A binder for this site on chloroplast ribosomal protein S8 from Rhodosorus marinus had to handle oil and charge side by side. The surface mixed greasy residues such as V99, P105, F114 and F143 with charged ones such as R88, R95 and E100, and covering a charge is costly unless something replaces its water.

The target sequence: MRPPRMGKQMGFDHMSALLSRLNIAGRSGKATIKIPRSLEIQQTINVLLKEGFIRGVTPFGNGMYDHHYYKVHLKFDDKGLPVVKTARRISKPGRSIEVEIKYLPPCMNGLGIFLLKTRKYGVLSDKDARRLQADGELLGLVF

The starting nanobody, numbered sequentially rather than by an antibody scheme: EVQLVESGGGVVQPGGSLRLSCVASRISLSSDLTAWYRQTPGNQRDWLATIISKVPPMYADSVKGRFTVSRDNAKNTVYLQMNSLRPEDTALYYCRDFQSGYWGQGTLVTVSS

Co-folded model of the target and the binder:
């Protein structure tokens, strides 16, 4: 099935899809996952890359100039286990959870991250949101 | 109106145990991120423990191994089991529900001989 465009048709939640696919692919040992392009997904992937949870990302799609997807390259440790142990959606469409960064606890004592959608900076990890004093919507966690 | 009520605080000797409860009205704690904090006078609230559905519970280093957070969905209640209590655990204890952003009123725990 072709993923929908960056519309809201049929209530599709690309963030939930990304996090779910990270969990499933990691457990099955898949080297890559595909996820539809969007600004929010791009920003989230950049956070995951910066924090060392994924190895890389490349554009993907049909034809040379029509990239509807990202291909996310998963990261595995020296024992062959996935670096992403758990990825969990917290806020959902219609059920936004807004947090003040000063009261957001650390994820797994700093071994993981919370993903926040901020007004000014886009999607940040809780680590960067704390440094920038940015509140936002608690999208999910990765560890 | 959403309300969180902490209970179970009291006076206990060092080495003792207490179980705190956080009960919510008008929201379900079973699908939310709930966390416990404590506060001493003049200080910021310190994070202690976090419970989220389908994620292992998380603990601050200062309480790991002594405190356990758990949930009873039927009673819409989150618990903090505190064992091996020490005088430095004396504080006002709060739960917070992140869906609503509300804090409870707090329950006082005093550990003294």

All structures and binding outcomes here were computational predictions, and none was measured. Each candidate was compared with the template, the best design up to that point. Replacements were always in the binder.

Candidate 1 changed L to T at position 33 in CDR1 and F to A at position 98 in CDR3. L33 had rested on target F114, and F98 on target V99, L104 and P105. It was a far poorer predicted binder, with no reliable placement on the target. Shrinking two greasy side chains probably removed too much contact.

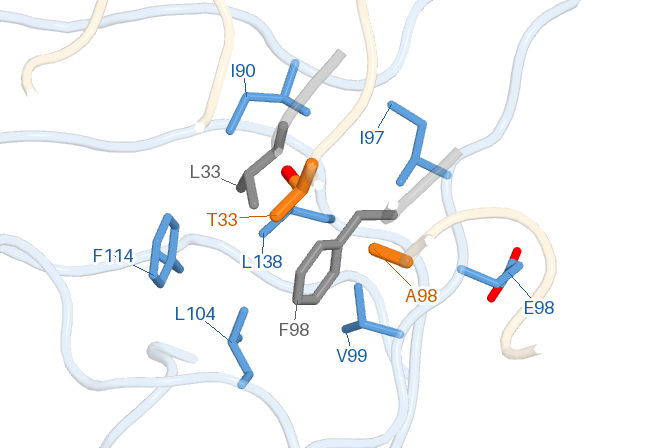
L33T and F98A near target V99, L104 and F114, with old side chains gray, new ones orange and target residues blue. Each close-up shows one of several predicted models, with close polar atoms joined by dashes; the description keeps to bonds found in a majority of the models.

Candidate 2 changed two CDR2 residues: V to Y at position 55, which lay against target L141 and F143, and M to L at position 58, against target C107 and M108. Predicted binding was much poorer, and no convincing complex emerged. Both new residues could bury well, so shape may have been the problem.

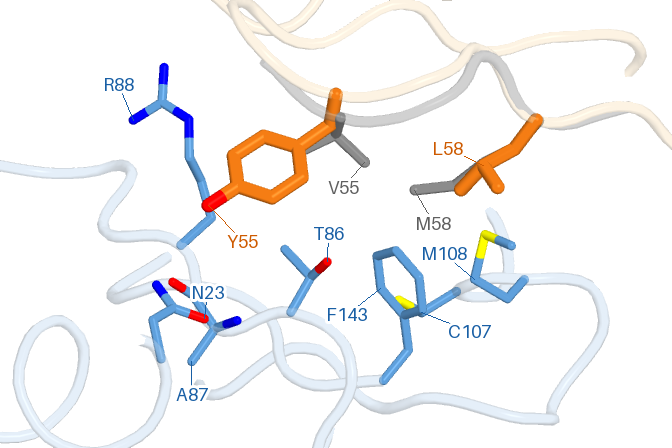
V55Y and M58L, laid onto the earlier pose, near target C107, M108 and F143.

Candidate 3 changed D to E at position 32, a salt-bridge partner of target R95, and L to M at position 33, beside target F114. This better predicted binder became the template. E32 kept the bridge, M33 reached target P105, and binder I52 took over F114. Longer, flexible side chains may have let the loops settle.

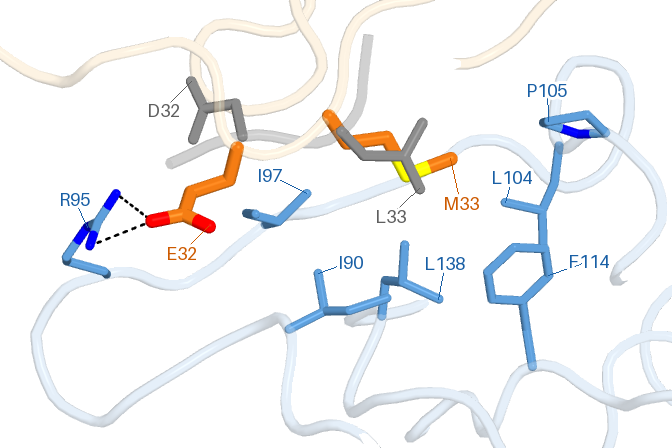
D32E and L33M near target R95, P105 and F114.

Candidate 4 changed L to I at position 29, S to Y at position 30 and F to I at position 98. Only F98 had steady contacts, with target V99 and P105. The result was a far poorer predicted binder. Y30 met target R95, but I98 traded target V99 for Y103, and binder R96 lost its salt bridge to target E100, suggesting a displaced CDR3.

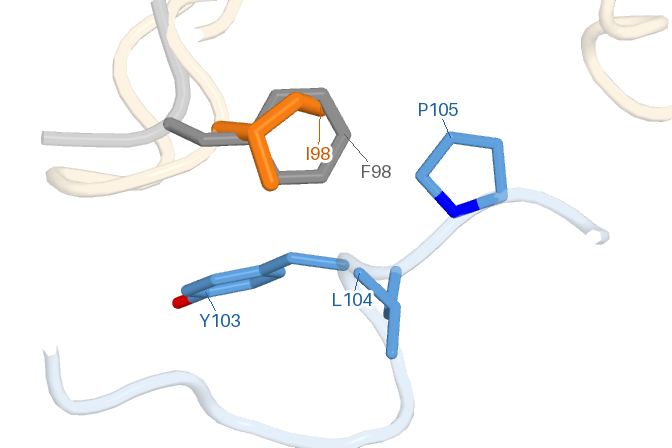
F98I near target Y103 and P105, with the old binder laid onto the new pose.

Candidate 5 changed T to Q at position 50, Y to H at position 59 and R to I at position 96. The old residues had, respectively, grazed target P105, grazed N109 and paired with E100. It proved a much poorer predicted binder, without a dependable pose. Isoleucine could not balance E100's charge, one plausible cause.

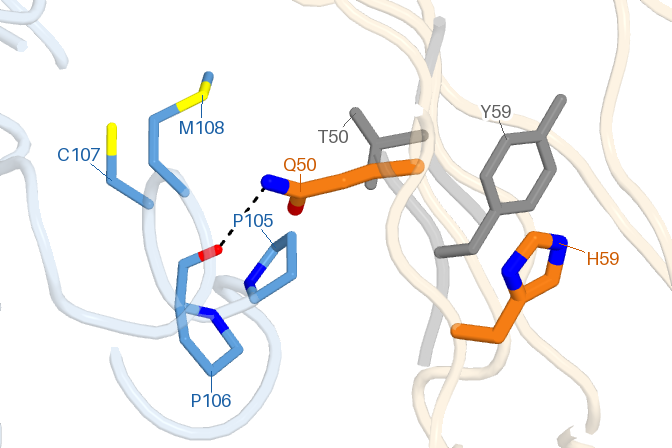
T50Q and Y59H near target P105 and M108.

Candidate 6 changed E to W at position 32, which had paired with target R95, and Q to Y at position 99, which brushed target R95 and I97. Predicted binding was again far poorer. Both rings lay against R95 and Y99 hydrogen-bonded to it, but the salt bridges from binder positions 32 and 96 vanished, probably outweighing those gains.

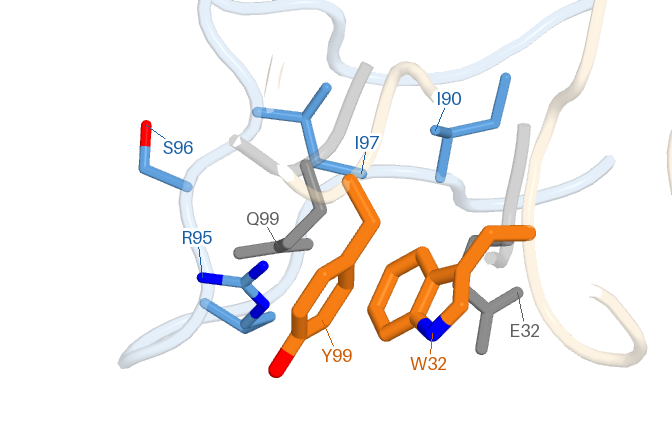
E32W and Q99Y near target R95 and I97.

Candidate 7 changed L to Q at position 29, which had no lasting contact, and T to V at position 50, at the edge of target P105. The pair gave a better predicted binder and was carried forward. V50 sat against P105, Q29 brushed target R95, and binder E32 and K54 gained packing on target I97 and R88, respectively. Swapping a hydroxyl for a methyl likely suited the nonpolar proline ring.

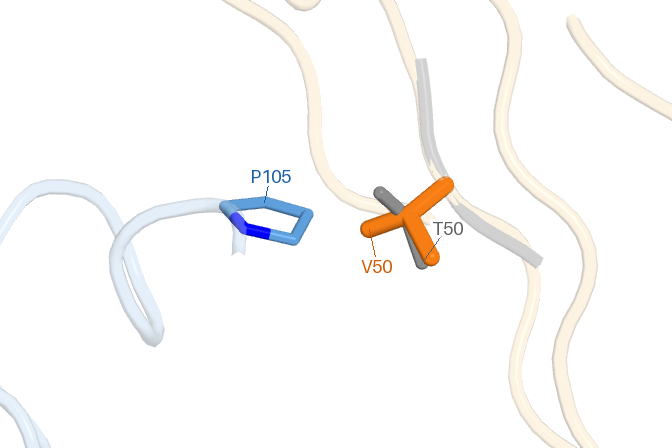
T50V beside target P105.

Candidate 8 changed V to S at position 55, Y to I at position 59 and F to G at position 98. V55 had nestled against target R88, L141 and F143, Y59 had skimmed N109, and F98 had covered V99. A far poorer predicted binder resulted, with no trustworthy pose. Serine and glycine presumably left two greasy patches bare.

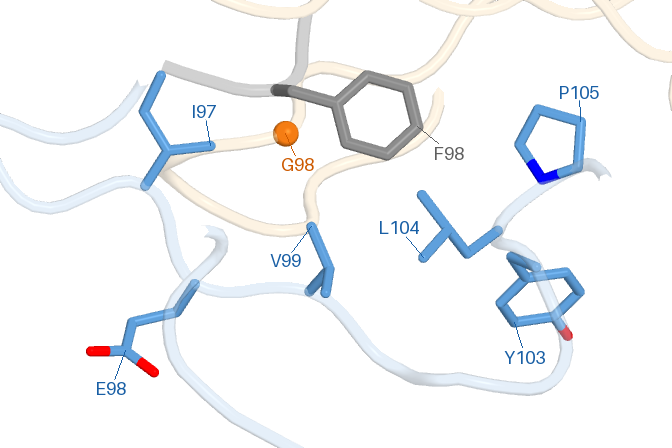
F98G near target V99, L104 and P105.

Candidate 9 changed V to P at position 55 and F to L at position 98, at those same patches. This too was a much poorer predicted binder that could not be placed reliably. Staying nonpolar was apparently insufficient: proline restricts the backbone, and leucine lacks a flat ring.

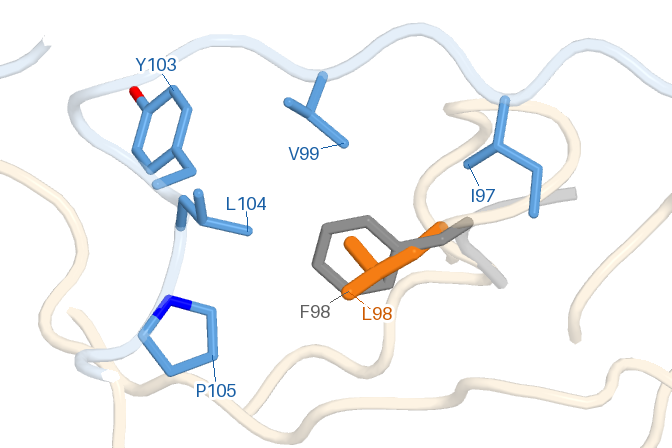
F98L near target I97, V99 and P105.

Candidate 10 changed F to I at position 98, over target V99, and Q to N at position 99, now against target R95 and I97. Its predicted binding was far poorer. I98 only skimmed V99 and its neighbors, while N99 kept I97 alone. Both shorter side chains seemed to lack reach.

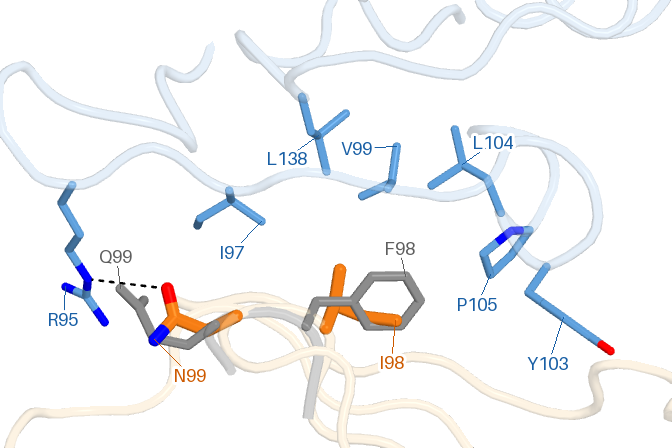
F98I and Q99N near target R95, I97 and V99.

Candidate 11 changed V to T at position 50, M to Q at position 58 and Q to D at position 99. These had covered, in turn, target P105, C107 with M108, and R95 with I97. It was a poorer predicted binder. Q58 gained hydrogen bonds to target N109 but left C107, and T50 and D99 made only glancing contacts. The new bonds probably did not repay the lost packing.

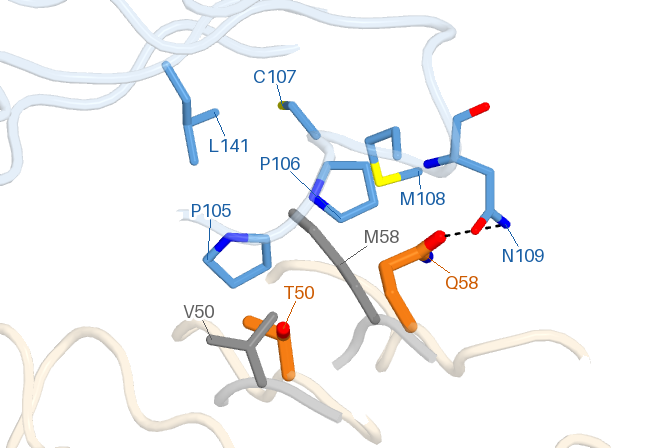
V50T and M58Q near target P105, M108 and N109.

Candidate 12 changed Q to E at position 29, I to T at position 52 and R to F at position 96. Q29 had brushed target R95, I52 had leaned on F114, and R96 had bridged to E100. Predicted binding came out far poorer. E29 paired with target K92, but T52 and F96 held no steady contact, so one gain likely cost two anchors.

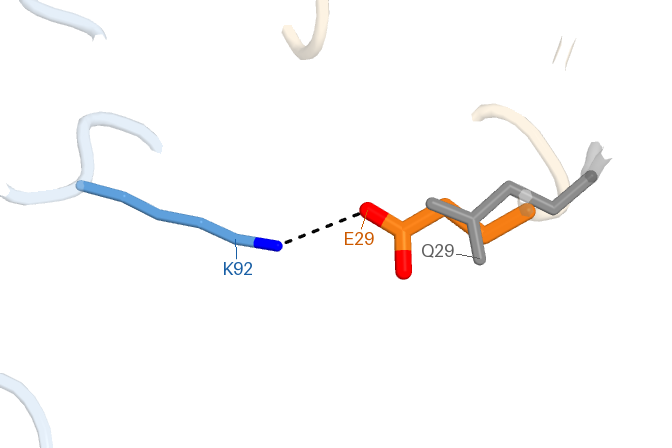
Q29E beside target K92, with the old binder laid onto the new pose.

Candidate 13 changed K to I at position 54, against target R88, and F to M at position 98, against target V99. This made a much poorer predicted binder. I54 stayed on R88, but M98 only grazed V99, and binder E32 and S53 lost their salt bridge and hydrogen bond to R88. Both regions appeared to loosen.

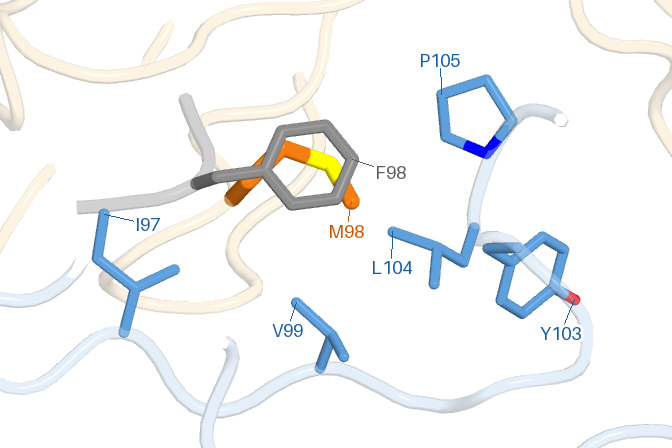
F98M near target I97, V99 and Y103.

Candidate 14 changed V to N at position 55, beside target R88, L141 and F143, and F to I at position 98, beside target V99. The model gave a far poorer predicted binder and no credible complex. An amide probably suited the oily patch badly, though the missing ring could also have been responsible.

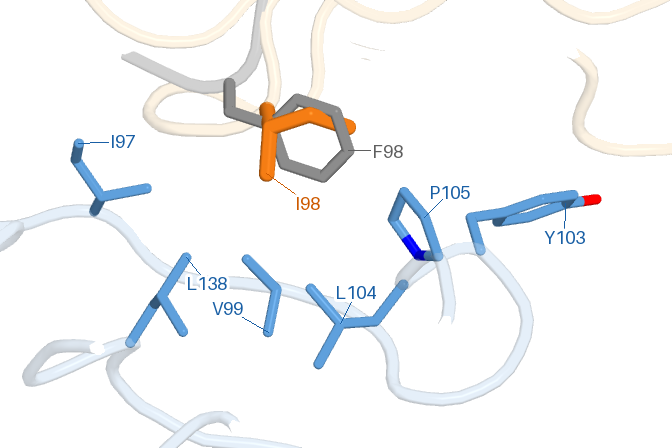
F98I, laid onto the earlier pose, near target V99 and L138.

Candidate 15 changed V to L at position 50, on target P105, and F to T at position 98, on target V99. It was a far poorer predicted binder. L50 kept P105, but T98 shifted to target I97, perhaps being too small to cover V99.

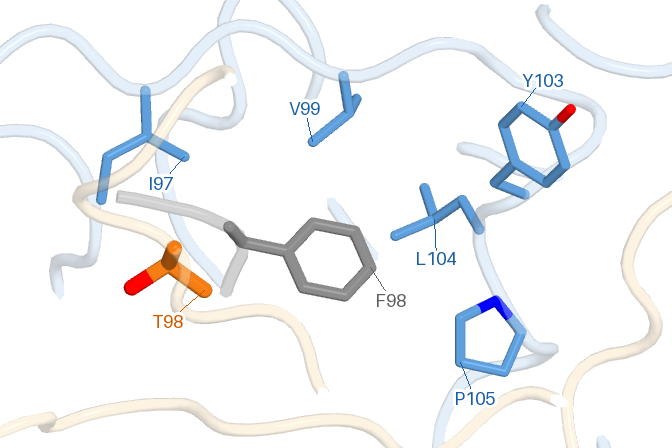
F98T near target I97 and V99.

Candidate 16 changed S to P at position 30, E to R at position 32 and Q to D at position 99. S30 had no steady partner, E32 had paired with target R88 and touched I97, and Q99 had rested on target R95 and I97. It was a better predicted binder and replaced the template. R32 hydrogen-bonded to the backbone of target I90 and R95, P30 brushed R95, and D99 formed a salt bridge with it. That acid may have offset the repulsion between R32 and R95. D99 had made no such bridge in candidate 11, so its surroundings seemed to matter.

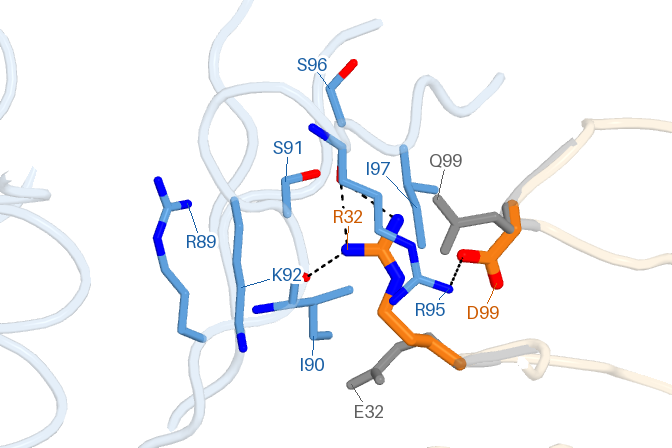
E32R and Q99D near target I90, R95 and I97.

Candidate 17 changed Q to L at position 29, R to K at position 32 and K to G at position 54. Q29 had hydrogen-bonded to target R95, R32 to the I90 and R95 backbone, and K54 had lain along R88. Predicted binding was poorer. L29 kept only packing, K32 bonded to the backbone of target R89 instead, and G54 made a backbone bond to R88. Losing the hydrogen bonds around R95 was a plausible cause.

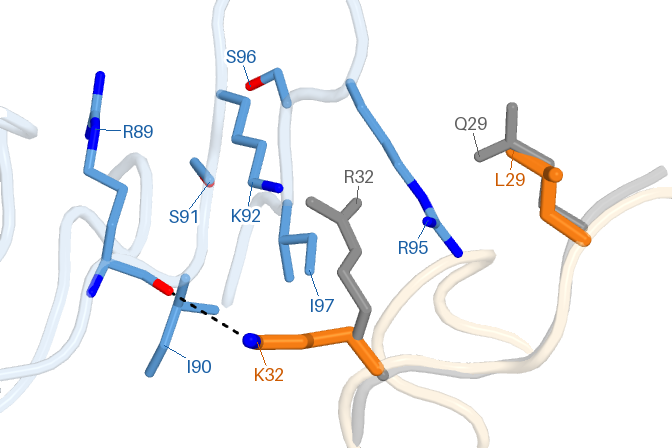
Q29L and R32K near target R89, I90 and R95.

Candidate 18 changed P to V at position 30, R to D at position 96 and F to Y at position 98, which had respectively brushed target R95, paired with E100 and covered V99. The outcome was a far poorer predicted binder with no reliable pose. D96 would have faced a like charge, so tyrosine was not necessarily at fault.

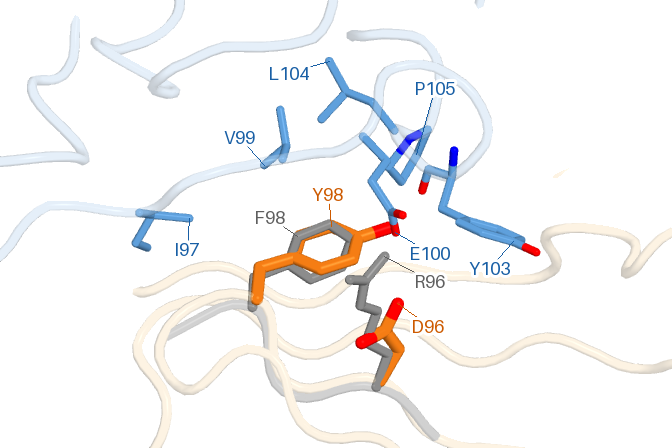
R96D and F98Y, laid onto the earlier pose, near target V99 and E100.

Candidate 16 was the best overall, a far better predicted binder than the start, with a confidently modelled interface. It carried Q29, P30, R32, M33, V50 and D99.

Its sequence: EVQLVESGGGVVQPGGSLRLSCVASRISQPSRMTAWYRQTPGNQRDWLAVIISKVPPMYADSVKGRFTVSRDNAKNTVYLQMNSLRPEDTALYYCRDFDSGYWGQGTLVTVSS

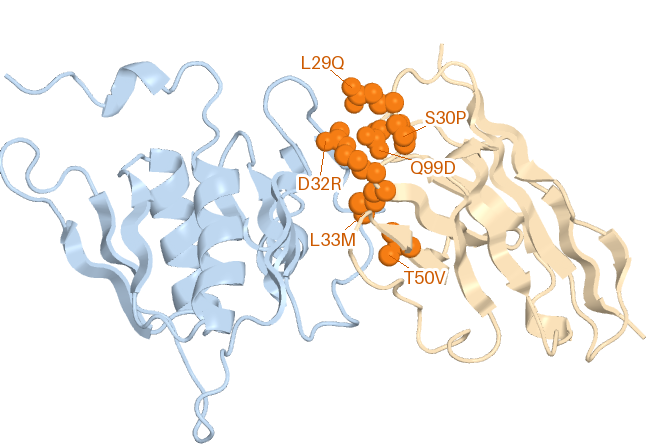
The whole final complex, with the target pale blue, the binder pale orange and side chains that differ from the start as orange spheres.

The predictions favored a binder that kept F98 on target V99, V55 on target L141 and F143, and R96 opposite target E100. Every candidate that altered one of these binder residues was a far poorer predicted binder, although no replacement was tested alone. Nonpolar side chains at binder positions 33, 50, 52 and 58 covered target L138, P105, F114 and M108, respectively, while framework W47 held the target's prolines and Y37 and W103 held its Y103.

Around target R95, the predictions favored a polar network: an amide at binder position 29, an arginine at 32 reaching the backbone, and an acid at 99. They disfavored shrinking the greasy anchors, making them polar, or gaining peripheral contacts at the expense of the salt bridge to target E100.